# Reading a minibinder interface on a bacterial DUF4440 protein

The starting design is a 63-residue minibinder that lays two helices against its target, a bacterial DUF4440 domain-containing protein. All structures and binding effects here are computed, so treat them as presumably reasonable estimates rather than measurements.

Target sequence: MSNDEQAIRTLIDTWMSASRRGDTAVVLDLMTDDVVFMTPGRPPFGKVAFAAMSAQMQNVQMEGTAEIEELQVAGDWAFVRNHLNITIRPPGEAAPVHYAGYTLTILRKDASGRWRLSRDANLVAPKV

Starting binder: GLSPEDAKKLAALAYNFITAKFRYLNFVARNGPNGPPEEREKYERAFRKYEDEFFRFAEEVEQ

Here is the predicted structure of the unmutated complex.
């Protein structure tokens, strides 16, 4: 496994761990300033929108896994195809909500050699 | 950076959106796909309204 492949796998693990504990600052530092997120049915959104939504999820319990199904590195660019399984328990007595699906993530390596998430297409949907 | 006024508005819109989203998802989880359609539509309409308001303002301030 290359150093770049290991760094990307570590980035994804850090993202999942930080998300589980609600550490928005760590997650924001794992993305580029010009990041673009895409979800079905909505216009693309960036880092500011992500941060605002993340701030409102502090009382939400989240668990999940990200299984890397494909990882390709090409110079300062990489892409990852993940399969996610996420369980979210909103505050109160609400039942858990289960999500699953694929993401396609594009990553960039900056001049200092650090990888960050740059584009994310998210096909995760509620499980039926 | 965001002005203090824009940051406050964005946070309020995010609160409304996320609250409405989880109310809708909780309704769907408790009642399943065959729950009362009028009540489901009421929750879904609120969710979509606040979702639209949040993302429109977010796009405006991200430009």
């Amino acid at each position: 496994m290359s150093n770049d492949e290991q760094a990307i796998r570590t980035l994804i693990d850090t993202w999942m761990s930080a998300s589980r504990r609600g550490d928005t600052a760590v997650v924001l530092d794992l993305m580029t300033d010009d990041v673009v997120f895409m979800t079905p049915g909505r216009p693309p959104f960036g880092k500011v929108a992500f941060a605002a939504m993340s701030a409102q999820m502090q009382n939400v319990q989240m668990e999940g896994t990200a299984e890397i199904e494909e990882l390709q590195v090409a110079g300062d660019w990489a892409f990852v195809r993940n399969h996610l399984n996420i369980t979210i328990r909103p505050p109160g007595e609400a039942a858990p909500v289960h999500y699953a699906g694929y993401t396609l993530t594009i990553l960039r390596k900056d001049a200092s050699g650090r990888w960050r998430l740059s584009r994310d297409a998210n096909l995760v949907a509620p499980k039926v | 950076g965001l002005s203090p006024e824009d940051a406050k508005k964005l946070a309020a819109l995010a609160y409304n959106f996320i609250t409405a989203k989880f109310r809708y998802l909780n309704f769907v989880a408790r009642n399943g796909p065959n729950g009362p359609p009028e009540e489901r539509e009421k929750y879904e309409r609120a969710f979509r309204k606040y979702e639209d308001e949040f993302f429109r303002f977010a796009e405006e301030v991200e430009q």

From the binder's first helix, Leu10, Ala14, Tyr15, Phe17 and Ile18 cover the target helix bearing Val48, Ala52, Met53 and Gln56. Further along, Phe22 meets target Met57, Val60, Ile88 and Pro90, and Asn26 touches target Ala94.

From the second helix, Phe54 rests on target Ala49, Ala52 and Met53, and Phe55 on target Phe45 and Met53. Glu51 forms a salt bridge with target Arg42, while Glu62 hydrogen-bonds to the target backbone at Gly46, Val48 and Ala49.

Each round makes replacements in the best binder so far, the current lead, and is judged against it.

## Round 1

Problem: Would you expect p.Tyr15Phe, p.Asp52Tyr and p.Ala58Ser to loosen the binder's hold?

Solution: Yes, the predicted hold loosens, and the starting design stays. Phe15 keeps the contact with target Gln56, Ser58 sits closer to target Ala49, and binder position 52 remains off the interface. However, binder Arg48 approaches the like-charged target Arg42, and Glu62 loses its hydrogen bond to target Val48. Either change could be costly.

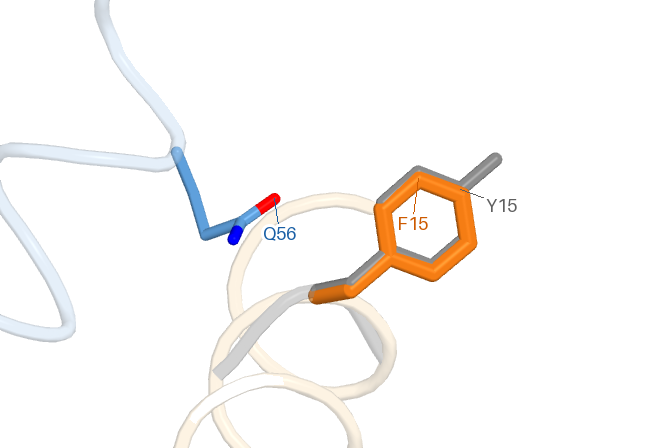
The replacement p.Tyr15Phe beside target Gln56, with the old side chain gray, the new one orange and the target blue. Each close-up shows one of several predicted models, with close polar atoms joined by dashes; only those that persist from model to model count as bonds in the text.

## Round 2

Problem: True or false: with p.Tyr15Lys and p.Arg30Glu, the binder no longer binds as well as the current lead.

Solution: False; it is predicted to bind better, and both replacements carry forward. Lys15 lies against target Gln56 as tyrosine did, so a ring seems unnecessary there. Binder Asn26 moves from target Ala94 to Glu93. Yet the previously free position 30 now puts a negative charge near that same glutamate, and Phe22 leaves target Val60. These contacts do not explain the gain.

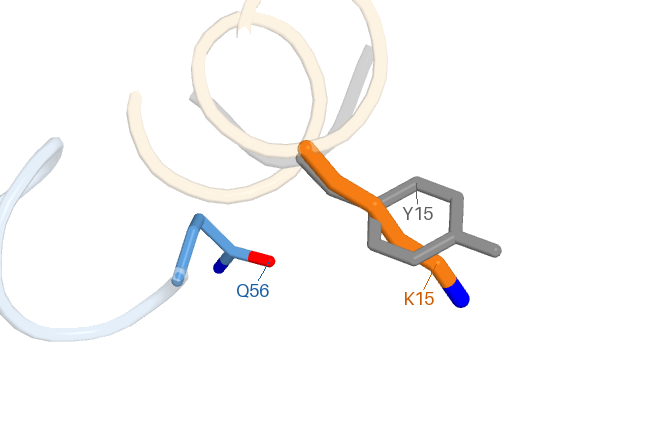
The replacement p.Tyr15Lys beside target Gln56.

## Round 3

Problem: Would a variant with p.Leu2Trp, p.Ala11Thr and p.Lys21Met bind more weakly or more strongly than the current lead?

Solution: Far more weakly, by prediction. Trp2, in the binder's opening loop, leans on target Val48, which leucine only grazed. Thr11 still just brushes target Gln56, and Met21 loses lysine's faint contact with target Tyr99. Nothing here clearly accounts for so large a drop.

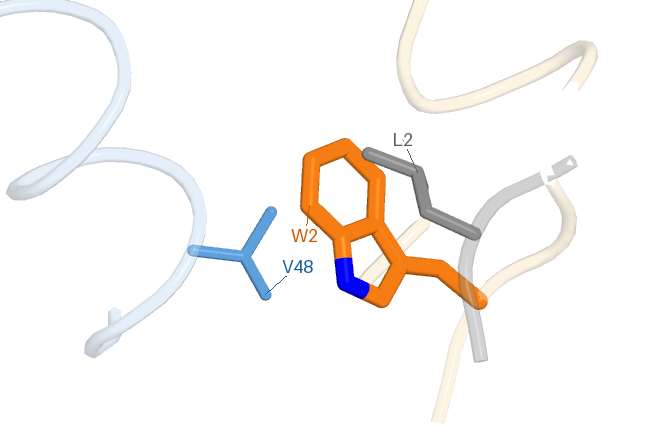
The replacement p.Leu2Trp beside target Val48.

## Round 4

Problem: True or false: p.Leu10Val, p.Asn26Ser and p.Asn31Tyr strengthen binding.

Solution: False; computed binding is essentially unchanged, so the current lead stays. Ser26 trades contact with target Glu93 for a hydrogen bond to the backbone of target Ala95. The shorter Val10 hardly reaches target Val48 and Ala52, while position 31 stays clear of the target. A gain and a loss may be cancelling.

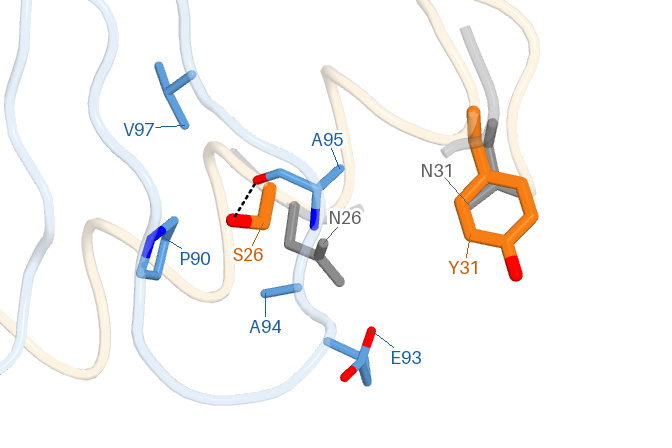
The replacements p.Asn26Ser and p.Asn31Tyr, with target Glu93, Ala94 and Ala95.

## Round 5

Problem: Would you expect p.Phe22Trp, p.Ala58Glu and p.Glu62Lys to loosen the hold?

Solution: Yes, the modelled hold loosens greatly. Trp22 gains target Val60 and Val97 but loses Met57, and Glu58 settles against target Ala49. Lys62 merely skims target Gly46, without glutamate's hydrogen bonds. Backbone NH groups at the start of a helix suit a carboxylate, and lysine cannot accept their hydrogen bonds, which is a likely part of the cost.

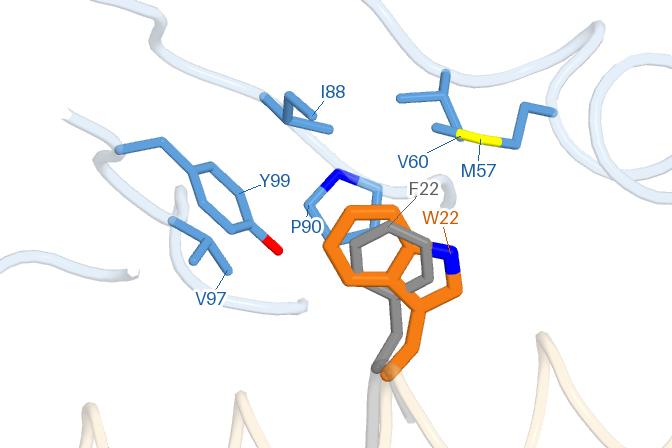
The replacement p.Phe22Trp among target Met57, Val60, Ile88, Pro90 and Val97.

## Round 6

Problem: True or false: with p.Phe17Gly, p.Glu51Lys and p.Glu62Leu, the binder falls short of the current lead.

Solution: True; predicted binding is far weaker, and no reliable placement emerges. Chemistry suggests why. Glycine removes the ring that covered target Met53, lysine would repel target Arg42, and leucine's side chain cannot hydrogen-bond to the target backbone.

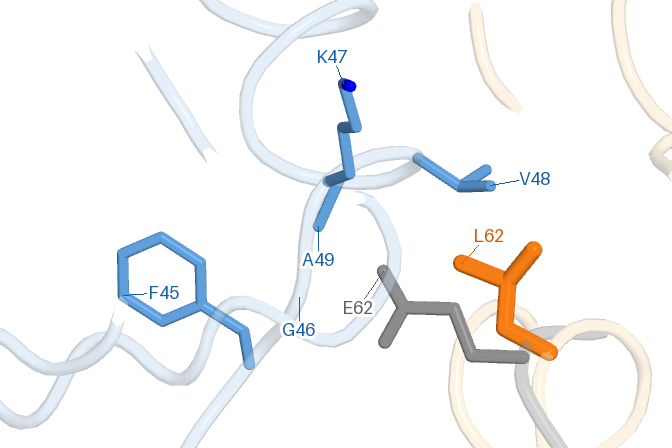
The replacement p.Glu62Leu, laid onto the earlier design's pose near target Gly46, Val48 and Ala49.

## Round 7

Problem: Would a variant with p.Ala11Ser, p.Leu25His and p.Asn26Ser bind more weakly or more strongly?

Solution: More strongly, the prediction says, and it becomes the current lead. Leu25 rested only on target Val97. His25 also reaches target Pro126 and Tyr99, hydrogen-bonding to the latter, as a polar ring can. Ser26 again bonds to the backbone of target Ala95, and Phe22 regains target Val60. Position 11 still only grazes target Gln56. The new hydrogen bonds plausibly help, though no replacement is tested alone.

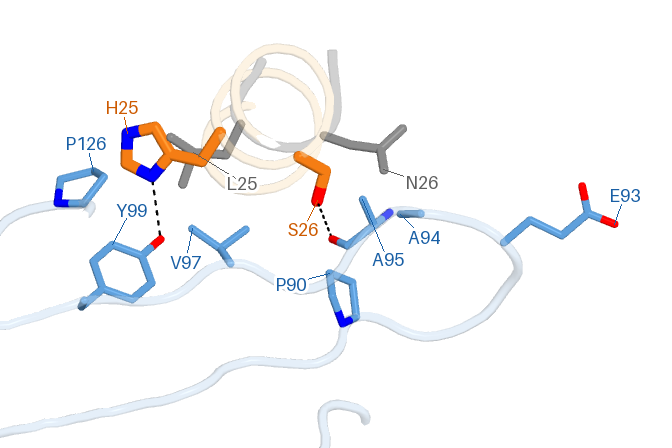
The replacements p.Leu25His and p.Asn26Ser, with target Ala95, Val97, Tyr99 and Pro126.

## Round 8

Problem: True or false: p.Ala14Leu and p.Phe17Trp strengthen binding.

Solution: False; computed binding is much weaker, and the binder's position becomes uncertain. In the current lead, Ala14 sits against target Ala52 and Phe17 against target Met53. Enlarging both may crowd the helices apart.

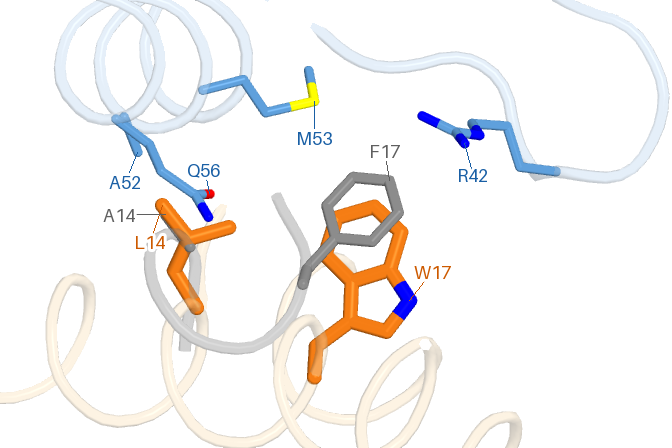
The replacements p.Ala14Leu and p.Phe17Trp near target Ala52 and Met53.

## Round 9

Problem: Would you expect p.Leu2Gln and p.Lys15Ile to loosen the hold?

Solution: Yes, the predicted hold is looser. Gln2 loses leucine's light touch on target Val48, while Ile15 keeps the contact with target Gln56. A flexible side chain with a polar tip may suit that glutamine better than a branched hydrocarbon, but the contacts leave the cause open.

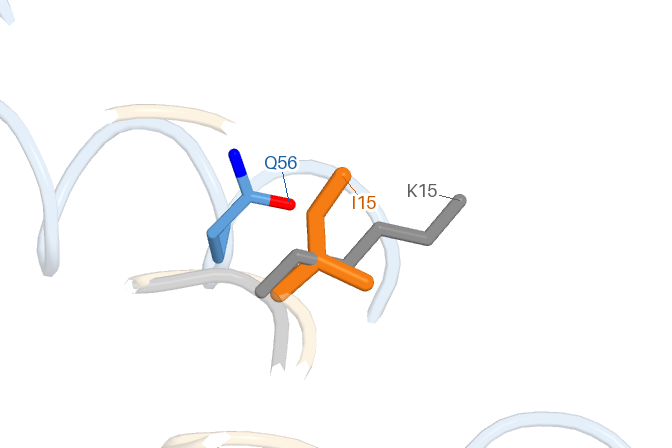
The replacement p.Lys15Ile beside target Gln56.

## Round 10

Problem: True or false: with p.Glu30Leu and p.Phe55Tyr, the binder no longer binds as well.

Solution: False; it is expected to bind about equally well, and the current lead is kept. Position 30 only brushes target Ala95 either way. Tyr55 stays on target Arg42 and Phe45 while exchanging Met53 for Pro43, and binder Ala58 lifts off target Ala49. Either ring seems workable at position 55.

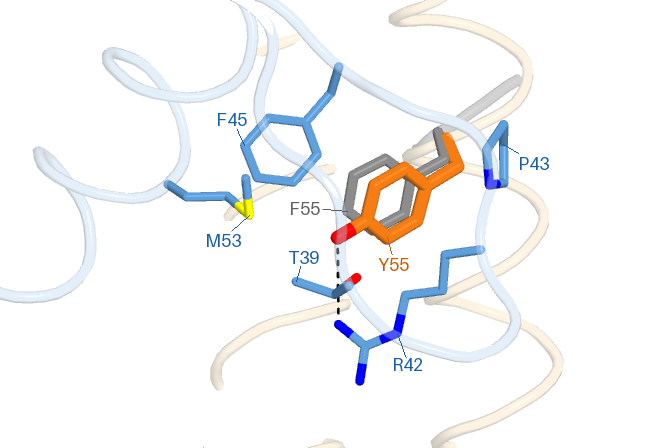
The replacement p.Phe55Tyr, with target Arg42, Pro43, Phe45 and Met53.

## Round 11

Problem: Would a variant with p.Ile18Val, p.His25Leu and p.Asn31Tyr bind more weakly or more strongly?

Solution: More weakly, in the prediction. The smaller Val18 keeps target Gln56 but no longer reaches Met53. Leu25 keeps target Val97 and Pro126 but loses Tyr99, hydrogen bond included. Phe22 also leaves target Val60, and Tyr31 adds no contact. The losses probably accumulate.

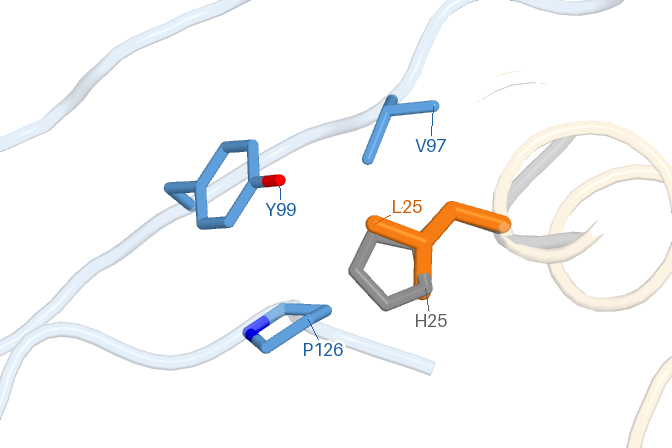
The replacement p.His25Leu beside target Val97, Tyr99 and Pro126.

## Round 12

Problem: True or false: p.Leu2Arg, p.Phe55Tyr and p.Glu62Asp strengthen binding.

Solution: False; modelled binding weakens. Arg2 makes fuller contact with target Val48, while Tyr55 gives up target Met53 and Phe22 loses target Pro90. Asp62 keeps the charge but bonds only to target Gly46, dropping Val48 and Ala49. Since Tyr55 appears tolerated in round 10, aspartate's shorter reach is a reasonable suspect.

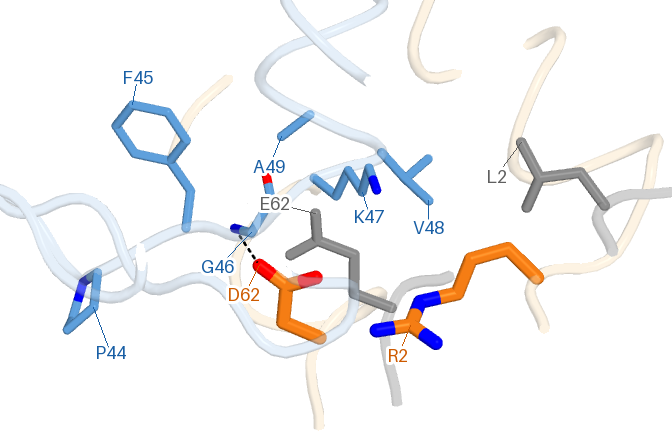
The replacements p.Glu62Asp and p.Leu2Arg near target Gly46, Val48 and Ala49.

## Round 13

Problem: Would you expect p.Phe55Gln and p.Glu62Tyr to loosen the hold?

Solution: Yes, the predicted hold is far looser, with no trustworthy binding arrangement. Glutamine removes the ring lying on target Arg42, Phe45 and Met53, and tyrosine removes the carboxylate at the target backbone. The second helix presumably loses both supports.

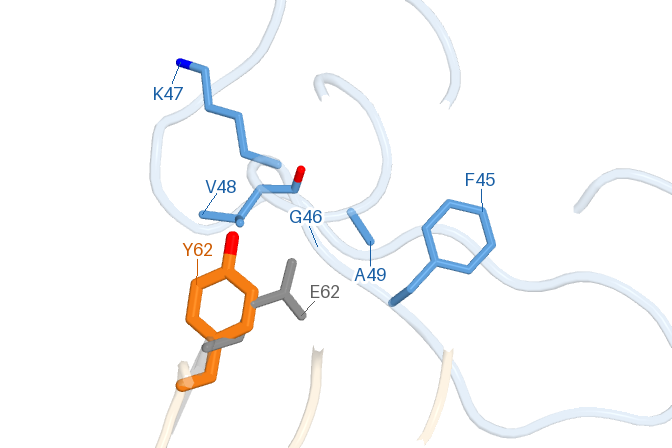
The replacement p.Glu62Tyr, laid onto the earlier design's pose near target Gly46, Val48 and Ala49.

## Round 14

Problem: True or false: with p.Phe55Met and p.Glu62Ala, the binder falls short of the current lead.

Solution: True; computed binding is much weaker, and the binder shifts position. Met55 leaves phenylalanine's patch and only grazes target Arg119. Ala62 lands on target Thr39, its backbone bonding to that of target Gly41. These contacts apparently cannot substitute for the original ones.

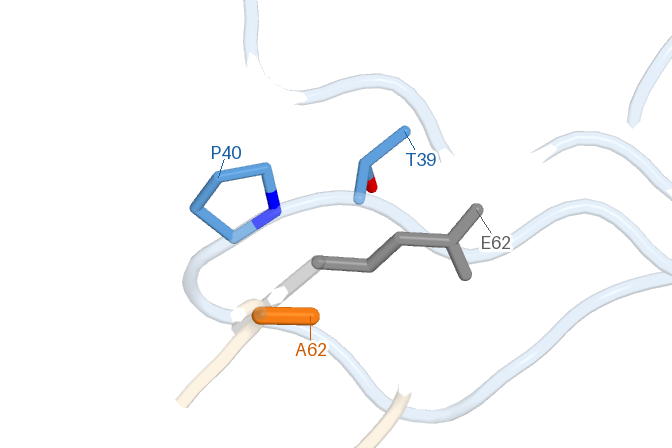
The replacement p.Glu62Ala near target Thr39 and Pro40, with the old binder laid onto the new pose.

## Round 15

Problem: Would a variant with p.Phe17Leu, p.Ser26Tyr and p.Glu51Asp bind more weakly or more strongly?

Solution: Far more weakly, as modelled. Leu17 scarcely reaches target Met53, and bulky Tyr26 trades the hydrogen bond to target Ala95 for contact with Val97. Asp51 preserves the salt bridge to target Arg42 but lies less snugly against it. Ile18 gains target Met57, apparently too little to compensate.

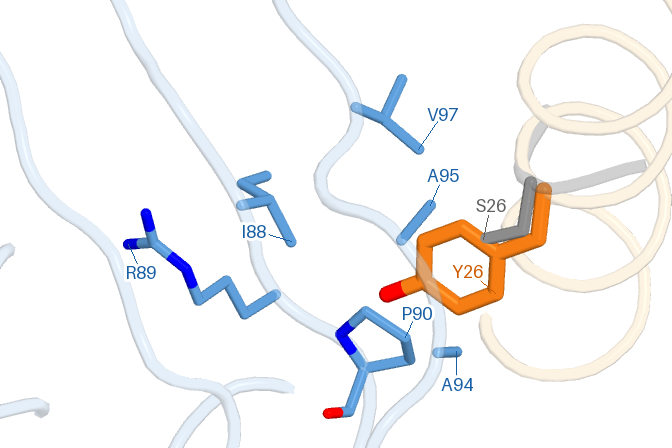
The replacement p.Ser26Tyr near target Ala95 and Val97.

## Round 16

Problem: True or false: p.Phe17Trp, p.Phe55Met and p.Ala58Val strengthen binding.

Solution: False; predicted binding drops sharply. Trp17 still touches target Met53, and Val58 target Ala49. Met55 keeps target Phe45 and gains Pro43 but loses Arg42 and Met53, and Ile18 also leaves that methionine. Disturbed packing around it may be responsible.

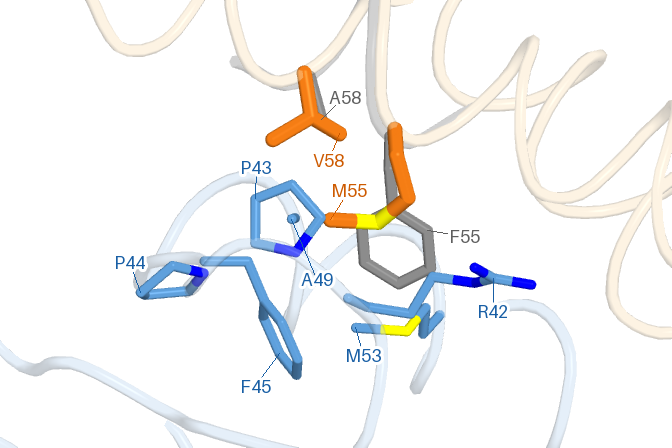
The replacements p.Phe55Met and p.Ala58Val, with target Arg42, Phe45, Ala49 and Met53.

## What this target wants

The best design comes from round 7 and carries p.Ala11Ser, p.Tyr15Lys, p.Leu25His, p.Asn26Ser and p.Arg30Glu. It is predicted to bind far better than the start, with a confidently modelled interface.

Final binder: GLSPEDAKKLSALAKNFITAKFRYHSFVAENGPNGPPEEREKYERAFRKYEDEFFRFAEEVEQ

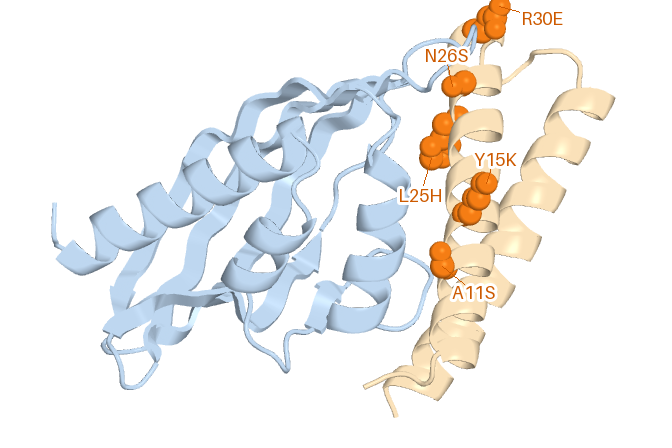
The final complex, with the target pale blue, the binder pale orange and side chains that differ from the start as orange spheres.

Because replacements always come in groups, preferences at single positions are inferences. The predictions favor a hydrophobic core of binder Phe17, Ile18, Phe54 and Phe55 around target Met53, with small Ala14 against target Ala52 and Phe22 reaching target Ile88 and Pro90. Tyrosine also seems acceptable at position 55.

Around that core, they favor well-placed polar groups: Glu62 at the backbone of target Gly46, Val48 and Ala49, Glu51 at target Arg42, His25 at target Tyr99, Ser26 at target Ala95, and Lys15 beside target Gln56.

They disfavor designs that replace Glu62, even with aspartate, resize Phe17, remove the ring at position 55, or add bulk at positions 14, 22 or 26.